# Editing a nanobody against a Polarella glacialis B30.2/SPRY domain-containing protein

Target sequence: MEVGTYMWGFKIHTLKNNHWVFLGVIASQRPGDNSYNDPSSYGWACGGADSSGRCMAFQKGVNMPSHGGWSGFQEGDDVTMQLNVDSGVLRMKVARLPQTVFHFTGLDQATPWRVHVNLFSSEDKVELLSAGQF

Starting nanobody (numbered sequentially, not by an antibody scheme): QVQLQESGGGLVQPGGSLRLSCSASGSIADIFSVGWYRQALGKQRELVANIFLDGIAEYIDSVKGRFTISRDNAKNMVYLQMNSLKPEDTAVYFCNAMDFSTGGRLRIIHYWGQGTQVTVSS

All structures and binding changes here come from computer predictions, and none has been measured in the lab.

## Design 1: F52Y+L53D+E58F+F100E

In the binder's CDR2, F52 rests on target Q82 and R91, L53 contacts target K93, Q99 and V101, and E58 hydrogen-bonds to target N84 and salt-bridges R91. In CDR3, F100 covers target M7 and T80.

Predicted affinity is far lower than for the starting nanobody, which remains the baseline. The variant cannot be placed reliably on the target. Plausibly, putting carboxylates at two hydrophobic positions while deleting a salt bridge costs too much, though no single edit is isolated.

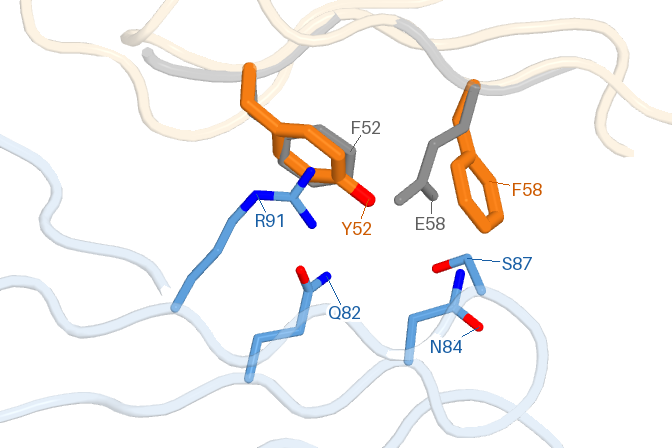
E58F and F52Y laid onto the baseline pose, with old side chains gray, new ones orange, and target Q82, N84, S87 and R91 blue. Only one of the repeated predictions is pictured each time, with dashes for its possible hydrogen bonds; the text goes by what most predictions agree on, which may be fewer bonds.

## Design 2: D30S+T102V

Binder D30, in CDR1, salt-bridges target K93 and hydrogen-bonds to the backbone of Q99. Binder T102, in CDR3, hydrogen-bonds to target D78.

When it comes to this pair, modelled binding gets better, and it becomes the baseline. S30 makes a backbone hydrogen bond with target K93 and leans on P98, while V102 stays against target D78 without the hydrogen bond. The original polar contacts may barely have repaid the cost of shedding water, a common problem for surface salt bridges.

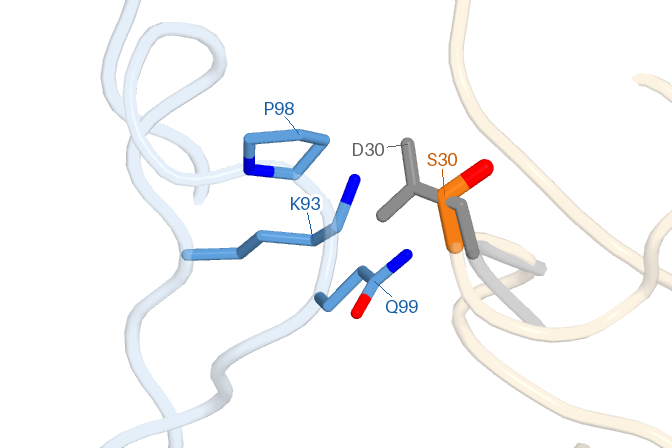
D30S beside target K93, P98 and Q99.

## Design 3: F32R+F52L+F100N+R105D

Binder F32, in CDR1, lies across target Q82, R91, K93 and V101. Binder F52 shares Q82 and R91, F100 covers target M7 and T80, and R105 grazes target L129 and S130.

Bottom line: much poorer predicted binding, so the baseline stays. No dependable binding mode emerges. Three aromatic rings disappear together, and an arginine at 32 would face the positive charges of target R91 and K93, so lost packing and repulsion are both reasonable suspects.

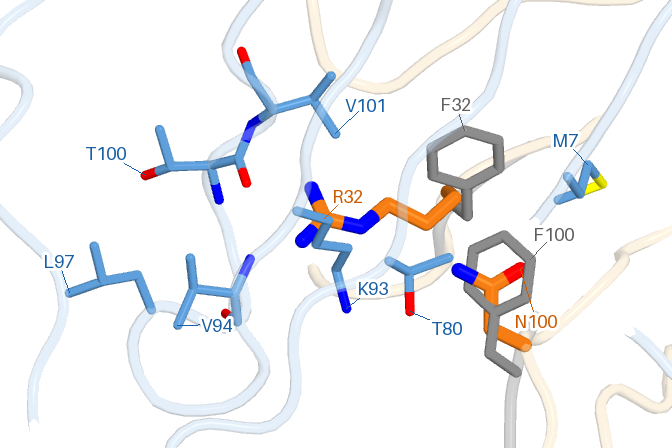
F32R and F100N laid onto the baseline pose, with target M7, T80, K93 and V101 among the residues drawn.

## Design 4: A29R+I108P

Binder A29, in CDR1, touches target Q99, and I108, in CDR3, sits against target M7.

What these edits do, basically, is boost predicted binding, and both join the baseline. R29 still lies against target Q99, while P108 only brushes M7.

Elsewhere in CDR3, binder D99 gains a salt bridge to target K93, and R105 gains one to target E127. Binder V102 moves from target D78 to A95, and L106 leaves target W8 and T80. The benefit may come from this loop rearrangement more than from either new side chain's own contacts.

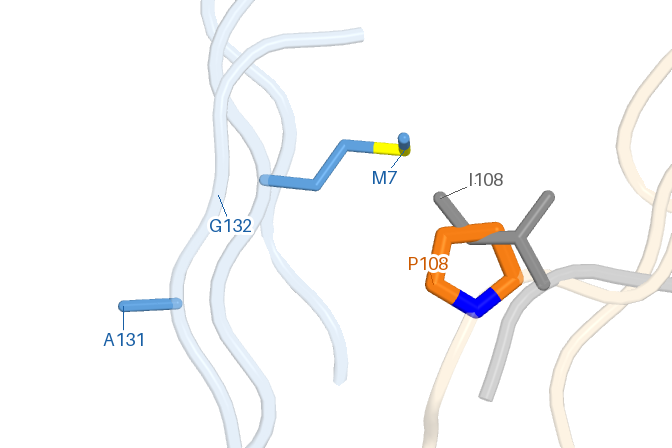
I108P near target M7, A131 and G132.

## Design 5: R29S+S30D+F52Y+M98R

Binder R29 touches target Q99, and S30 engages target K93 and P98. Binder F52 rests on target Q82 and R91, and M98, in CDR3, on target M7.

In this variant the modelled interaction is greatly weakened, and nothing carries forward. Locally, CDR1 looks fine: S29 and D30 hydrogen-bond to target Q99, and D30 salt-bridges K93. But Y52 keeps only target R91, R98 leaves target M7 to skim F134, and binder D99 and F32 both lose K93. One reading is that D30 competes with D99 for the same lysine.

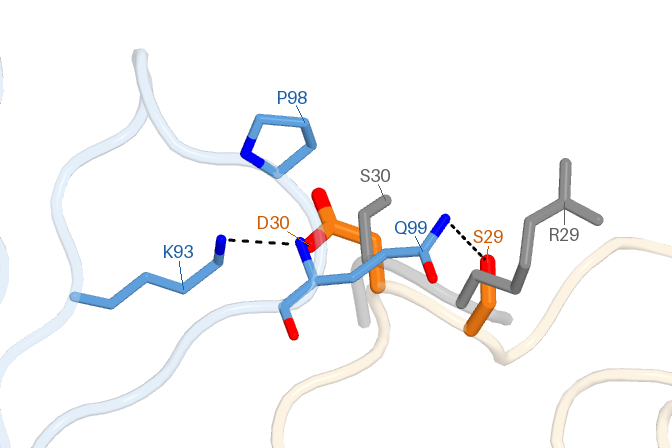
S30D and R29S with target K93, P98 and Q99.

## Design 6: N50Y+I56V

Both positions are in the binder's CDR2. N50 has no consistent target contact, and I56 leans on target H103.

Computed affinity is far below the baseline's, so the pair is dropped. There is no trustworthy pose to explain why. A bulky tyrosine might crowd neighbouring interface residues, or the shorter valine might cover target H103 less well.

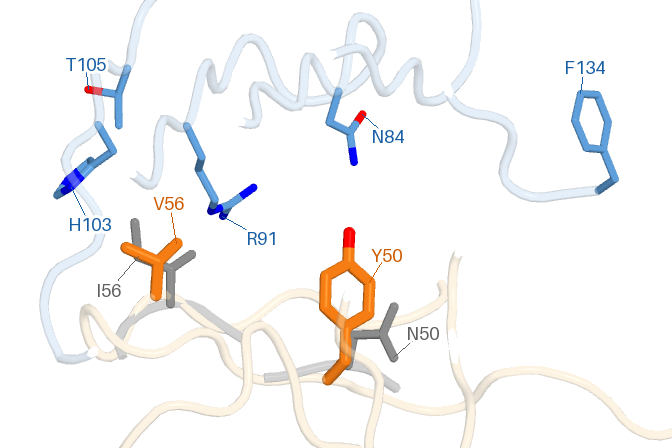
I56V and N50Y with target N84, R91, H103, T105 and F134.

## Design 7: F52V+G103R

Binder F52 contacts target Q82 and R91, while G103, in CDR3, just reaches target D78.

With these two, predicted binding gets much worse, and the baseline holds. An arginine near target D78 sounds attractive, but the complex is too uncertain to show any salt bridge. Replacing glycine may restrict the loop, and a beta-branched valine may fit poorly at 52.

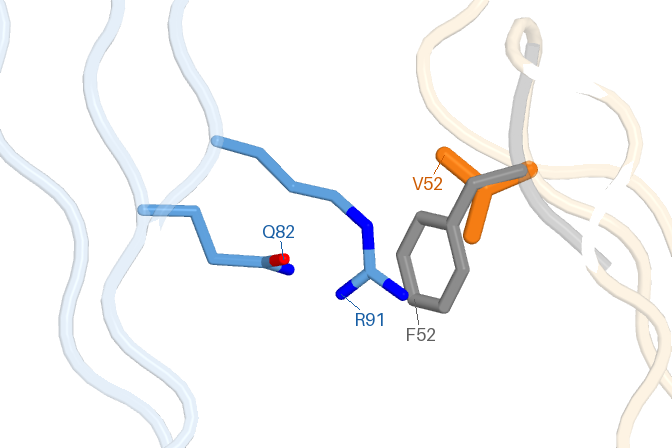
F52V next to target Q82 and R91.

## Design 8: F52H+G104L

Binder F52 again starts on target Q82 and R91, and G104, in CDR3, makes glancing contact with target L129.

The upshot is far poorer predicted binding, and neither edit is kept. The nanobody has no well-defined placement. Histidine is more polar than phenylalanine, and leucine adds bulk where the loop had no side chain, so either could be responsible.

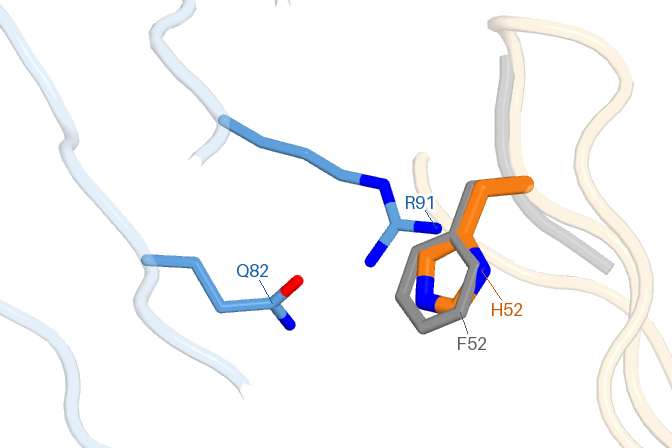
F52H next to target Q82 and R91.

## Design 9: L53D+F100H

Binder L53 sits against target Q99 and V101, and F100 against target M7 and T80.

The effect is to reduce expected binding sharply, leaving the baseline unchanged. New contacts cannot be read with confidence. As in design 1, both hydrophobic side chains become more polar, and burying an aspartate against target V101 is probably expensive.

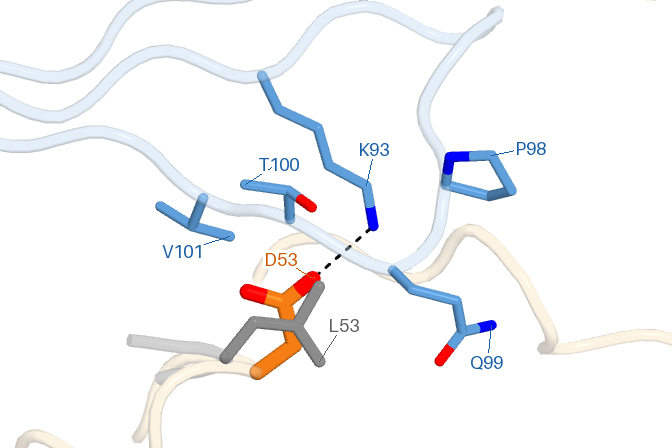
L53D among target K93, P98, Q99, T100 and V101.

## Design 10: I56T+L106N

Binder I56 touches target H103. Binder L106, in CDR3, contacts target G9, D78 and L129 and makes a backbone hydrogen bond with S130.

Here the predicted interaction is much weakened, so the edits are discarded. T56 hydrogen-bonds to target R91 instead of covering H103, N106 retains only target G9, and binder V102 loses target A95. A new hydrogen bond apparently cannot make up for the lost nonpolar packing.

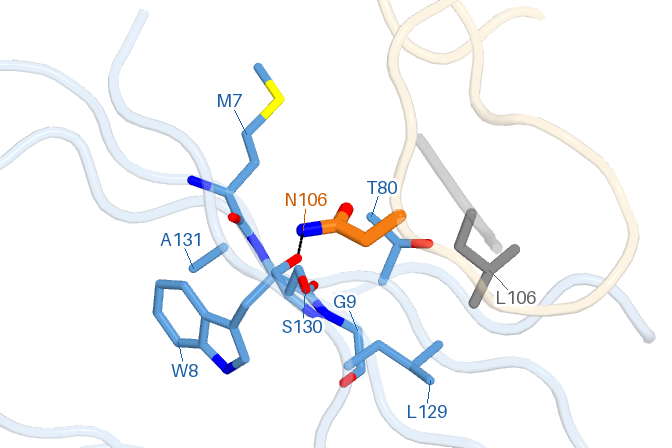
L106N with target M7, W8, G9, T80, L129, S130 and A131.

## Design 11: F52A+F100P+G103S+P108I

Binder F52 lies on target Q82 and R91, and F100 on target M7 and T80. Binder G103 and P108 lightly touch target D78 and M7, respectively.

Predicted affinity is higher than the baseline's, and all four edits carry forward. A52 still meets target R91, P100 keeps target M7 and T80, S103 has no stable contact, and the restored I108 settles on M7. Binder F32 also reaches M7, I56 gains a backbone hydrogen bond with target R91, and E58 rests against target S87, although binder R105 loses its bridge to target E127.

So neither ring is indispensable. Perhaps the small alanine lets CDR2 sit closer while proline shapes CDR3, but the credit belongs to the combination.

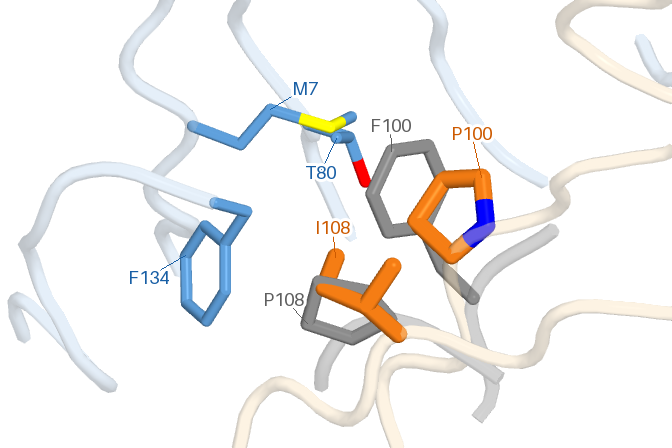
F100P and P108I with target M7, T80 and F134.

## Design 12: S30D+V102T

This reverses design 2. Binder S30 has its backbone hydrogen bond with target K93 and touches P98, while V102 contacts target D78 and L129.

When it comes to this reversal, modelled binding gets worse, so S30 and V102 stay. D30 hydrogen-bonds to the backbone of target Q99, T102 keeps only target D78, and binder D99 loses target K93. D30 does not bridge K93 itself this time, so a shift in the loops may explain that loss better than direct competition.

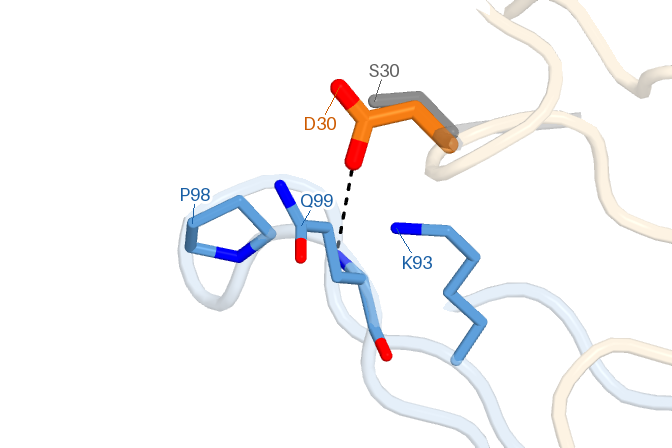
S30D beside target K93, P98 and Q99.

## Design 13: V102S+I108P

Binder V102 lies against target D78 and L129, and I108 against target M7.

Bottom line: far poorer computed binding, with no change of baseline. S102 makes no lasting contact, P108 shifts to target F134, and binder S30 and D99 lose their bonds to target K93. I108P was part of an improvement in design 4, so either losing the valine is the main cost or proline at 108 suits this loop less now that it also contains P100.

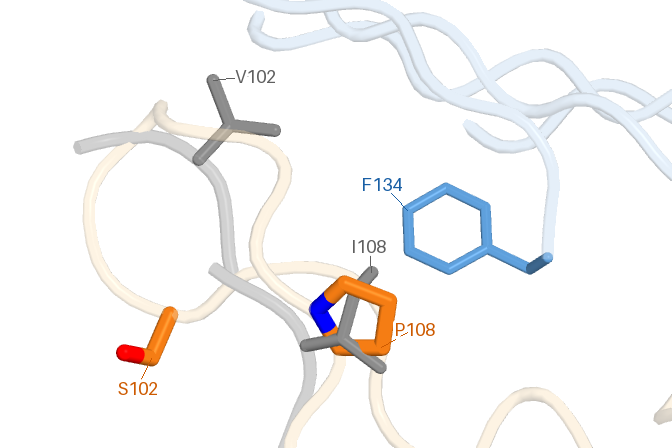
V102S and I108P with target F134, the old binder laid onto the new pose.

## Design 14: E58R+P100V

Binder E58 hydrogen-bonds to target N84 and S87 and salt-bridges R91. Binder P100 covers target M7 and T80.

What this pair does is cut predicted binding heavily, and it is set aside. R58 finds a hydrogen bond to target T5 and a salt bridge to D86, and V100 keeps the proline's partners. However, binder S30 and D99 again lose their bonds to target K93. The charge reversal may pull CDR2 out of position, or valine may hold CDR3 less firmly than proline.

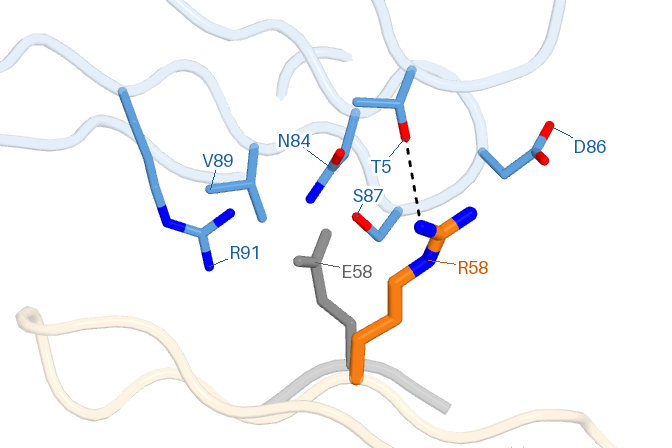
E58R among target T5, N84, D86, S87, V89 and R91.

## Design 15: M98R+R105G

Binder M98 rests on target M7, while R105 only skims target L129.

In this variant the predicted interaction is weakened, and the baseline stands. R98 lies against target F134 instead, G105 has no regular contact, and binder I108 also comes off M7. As in design 5, arginine at 98 leaves the target methionine, suggesting that this patch prefers a nonpolar partner.

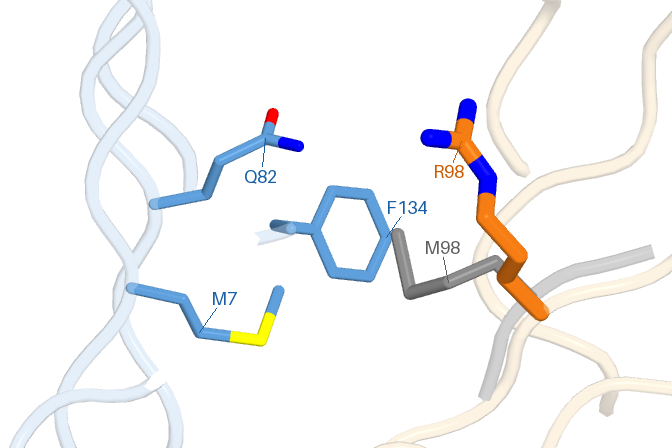
M98R with target M7, Q82 and F134.

## Design 16: F32E+L53M

Binder F32 now spans target M7, Q82, R91, K93 and V101. Binder L53 contacts target K93, Q99 and V101.

Expected affinity is far lower than the baseline's, so both edits are dropped. No reliable complex is available to inspect. L53M is fairly conservative, making F32E the likelier cause. Despite the nearby positive charges, glutamate probably cannot replace a broad ring lying on nonpolar residues and the aliphatic stems of arginine and lysine.

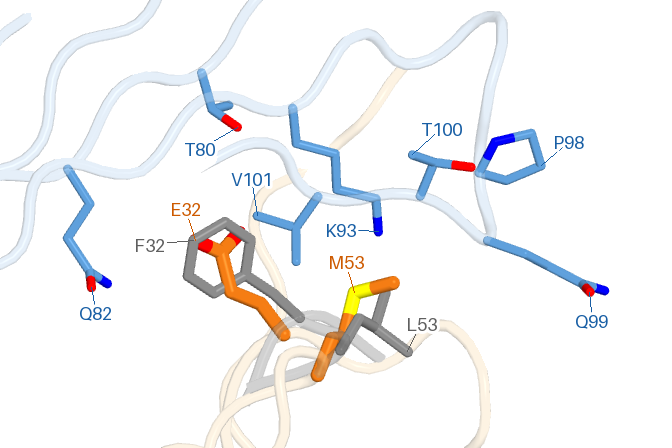
L53M and F32E with target T80, Q82, K93 and the loop from P98 to V101.

## Design 17: S30Y+L106H

Binder S30 engages target K93 and P98, and L106 now sits on target M7 and W8.

With this pair, predicted binding gets much worse, and the baseline is retained. Y30 lies on target P98 and Q99 without the K93 hydrogen bond, and H106 moves to target G9 and L129. Binder D99, P100 and V102 lose target K93, M7 and L129, respectively. Extra bulk at 30, polarity at 106, or both seem to unseat CDR3.

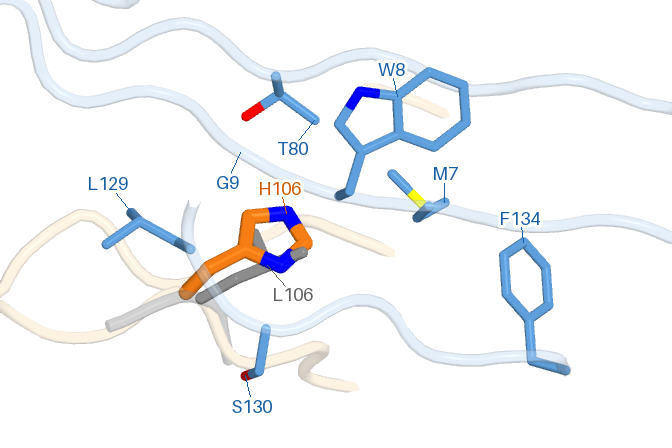
L106H with target M7, W8, G9, T80, L129, S130 and F134.

## What this target wants from a binder

The best overall is design 11, predicted to bind far better than the starting nanobody, with a confidently modelled interface. Its net edits are A29R+D30S+F52A+F100P+T102V+G103S.

Final sequence: QVQLQESGGGLVQPGGSLRLSCSASGSIRSIFSVGWYRQALGKQRELVANIALDGIAEYIDSVKGRFTISRDNAKNMVYLQMNSLKPEDTAVYFCNAMDPSVSGRLRIIHYWGQGTQVTVSS

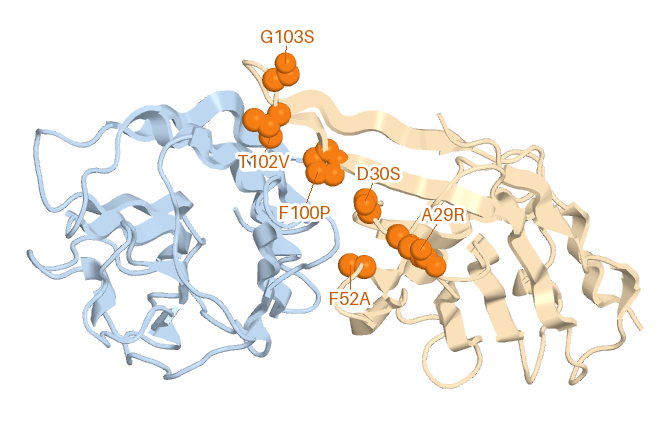
The final complex, with the target pale blue, the binder pale orange and side chains that differ from the start as orange spheres.

Every design changes several residues, so preferences at single positions are inferences. On the target's strands around M7, W8 and T80, the predictions favor nonpolar cover from binder M98, P100, L106 and I108, with V102 reaching target D78 and L129. They also favor an aromatic F32 spanning target M7 through to V101, and aliphatic L53 and I56 against target V101 and H103, respectively.

The target's positive charges call for well-placed acids. Binder D54 and E58 pair with target R91, and binder D99 with target K93, a bridge lost in several designs with weaker predicted binding. At nearby binder position 30, small, neutral serine fares better than aspartate or tyrosine. Position 52 needs no ring, since alanine serves in the final combination.

The predictions argue against charge at binder 32 or 53, arginine at 58 or 98, and polar replacements at 100, 102 or 106. They also discourage trading established packing for a new hydrogen bond or salt bridge, so check what each edit costs the rest of the interface.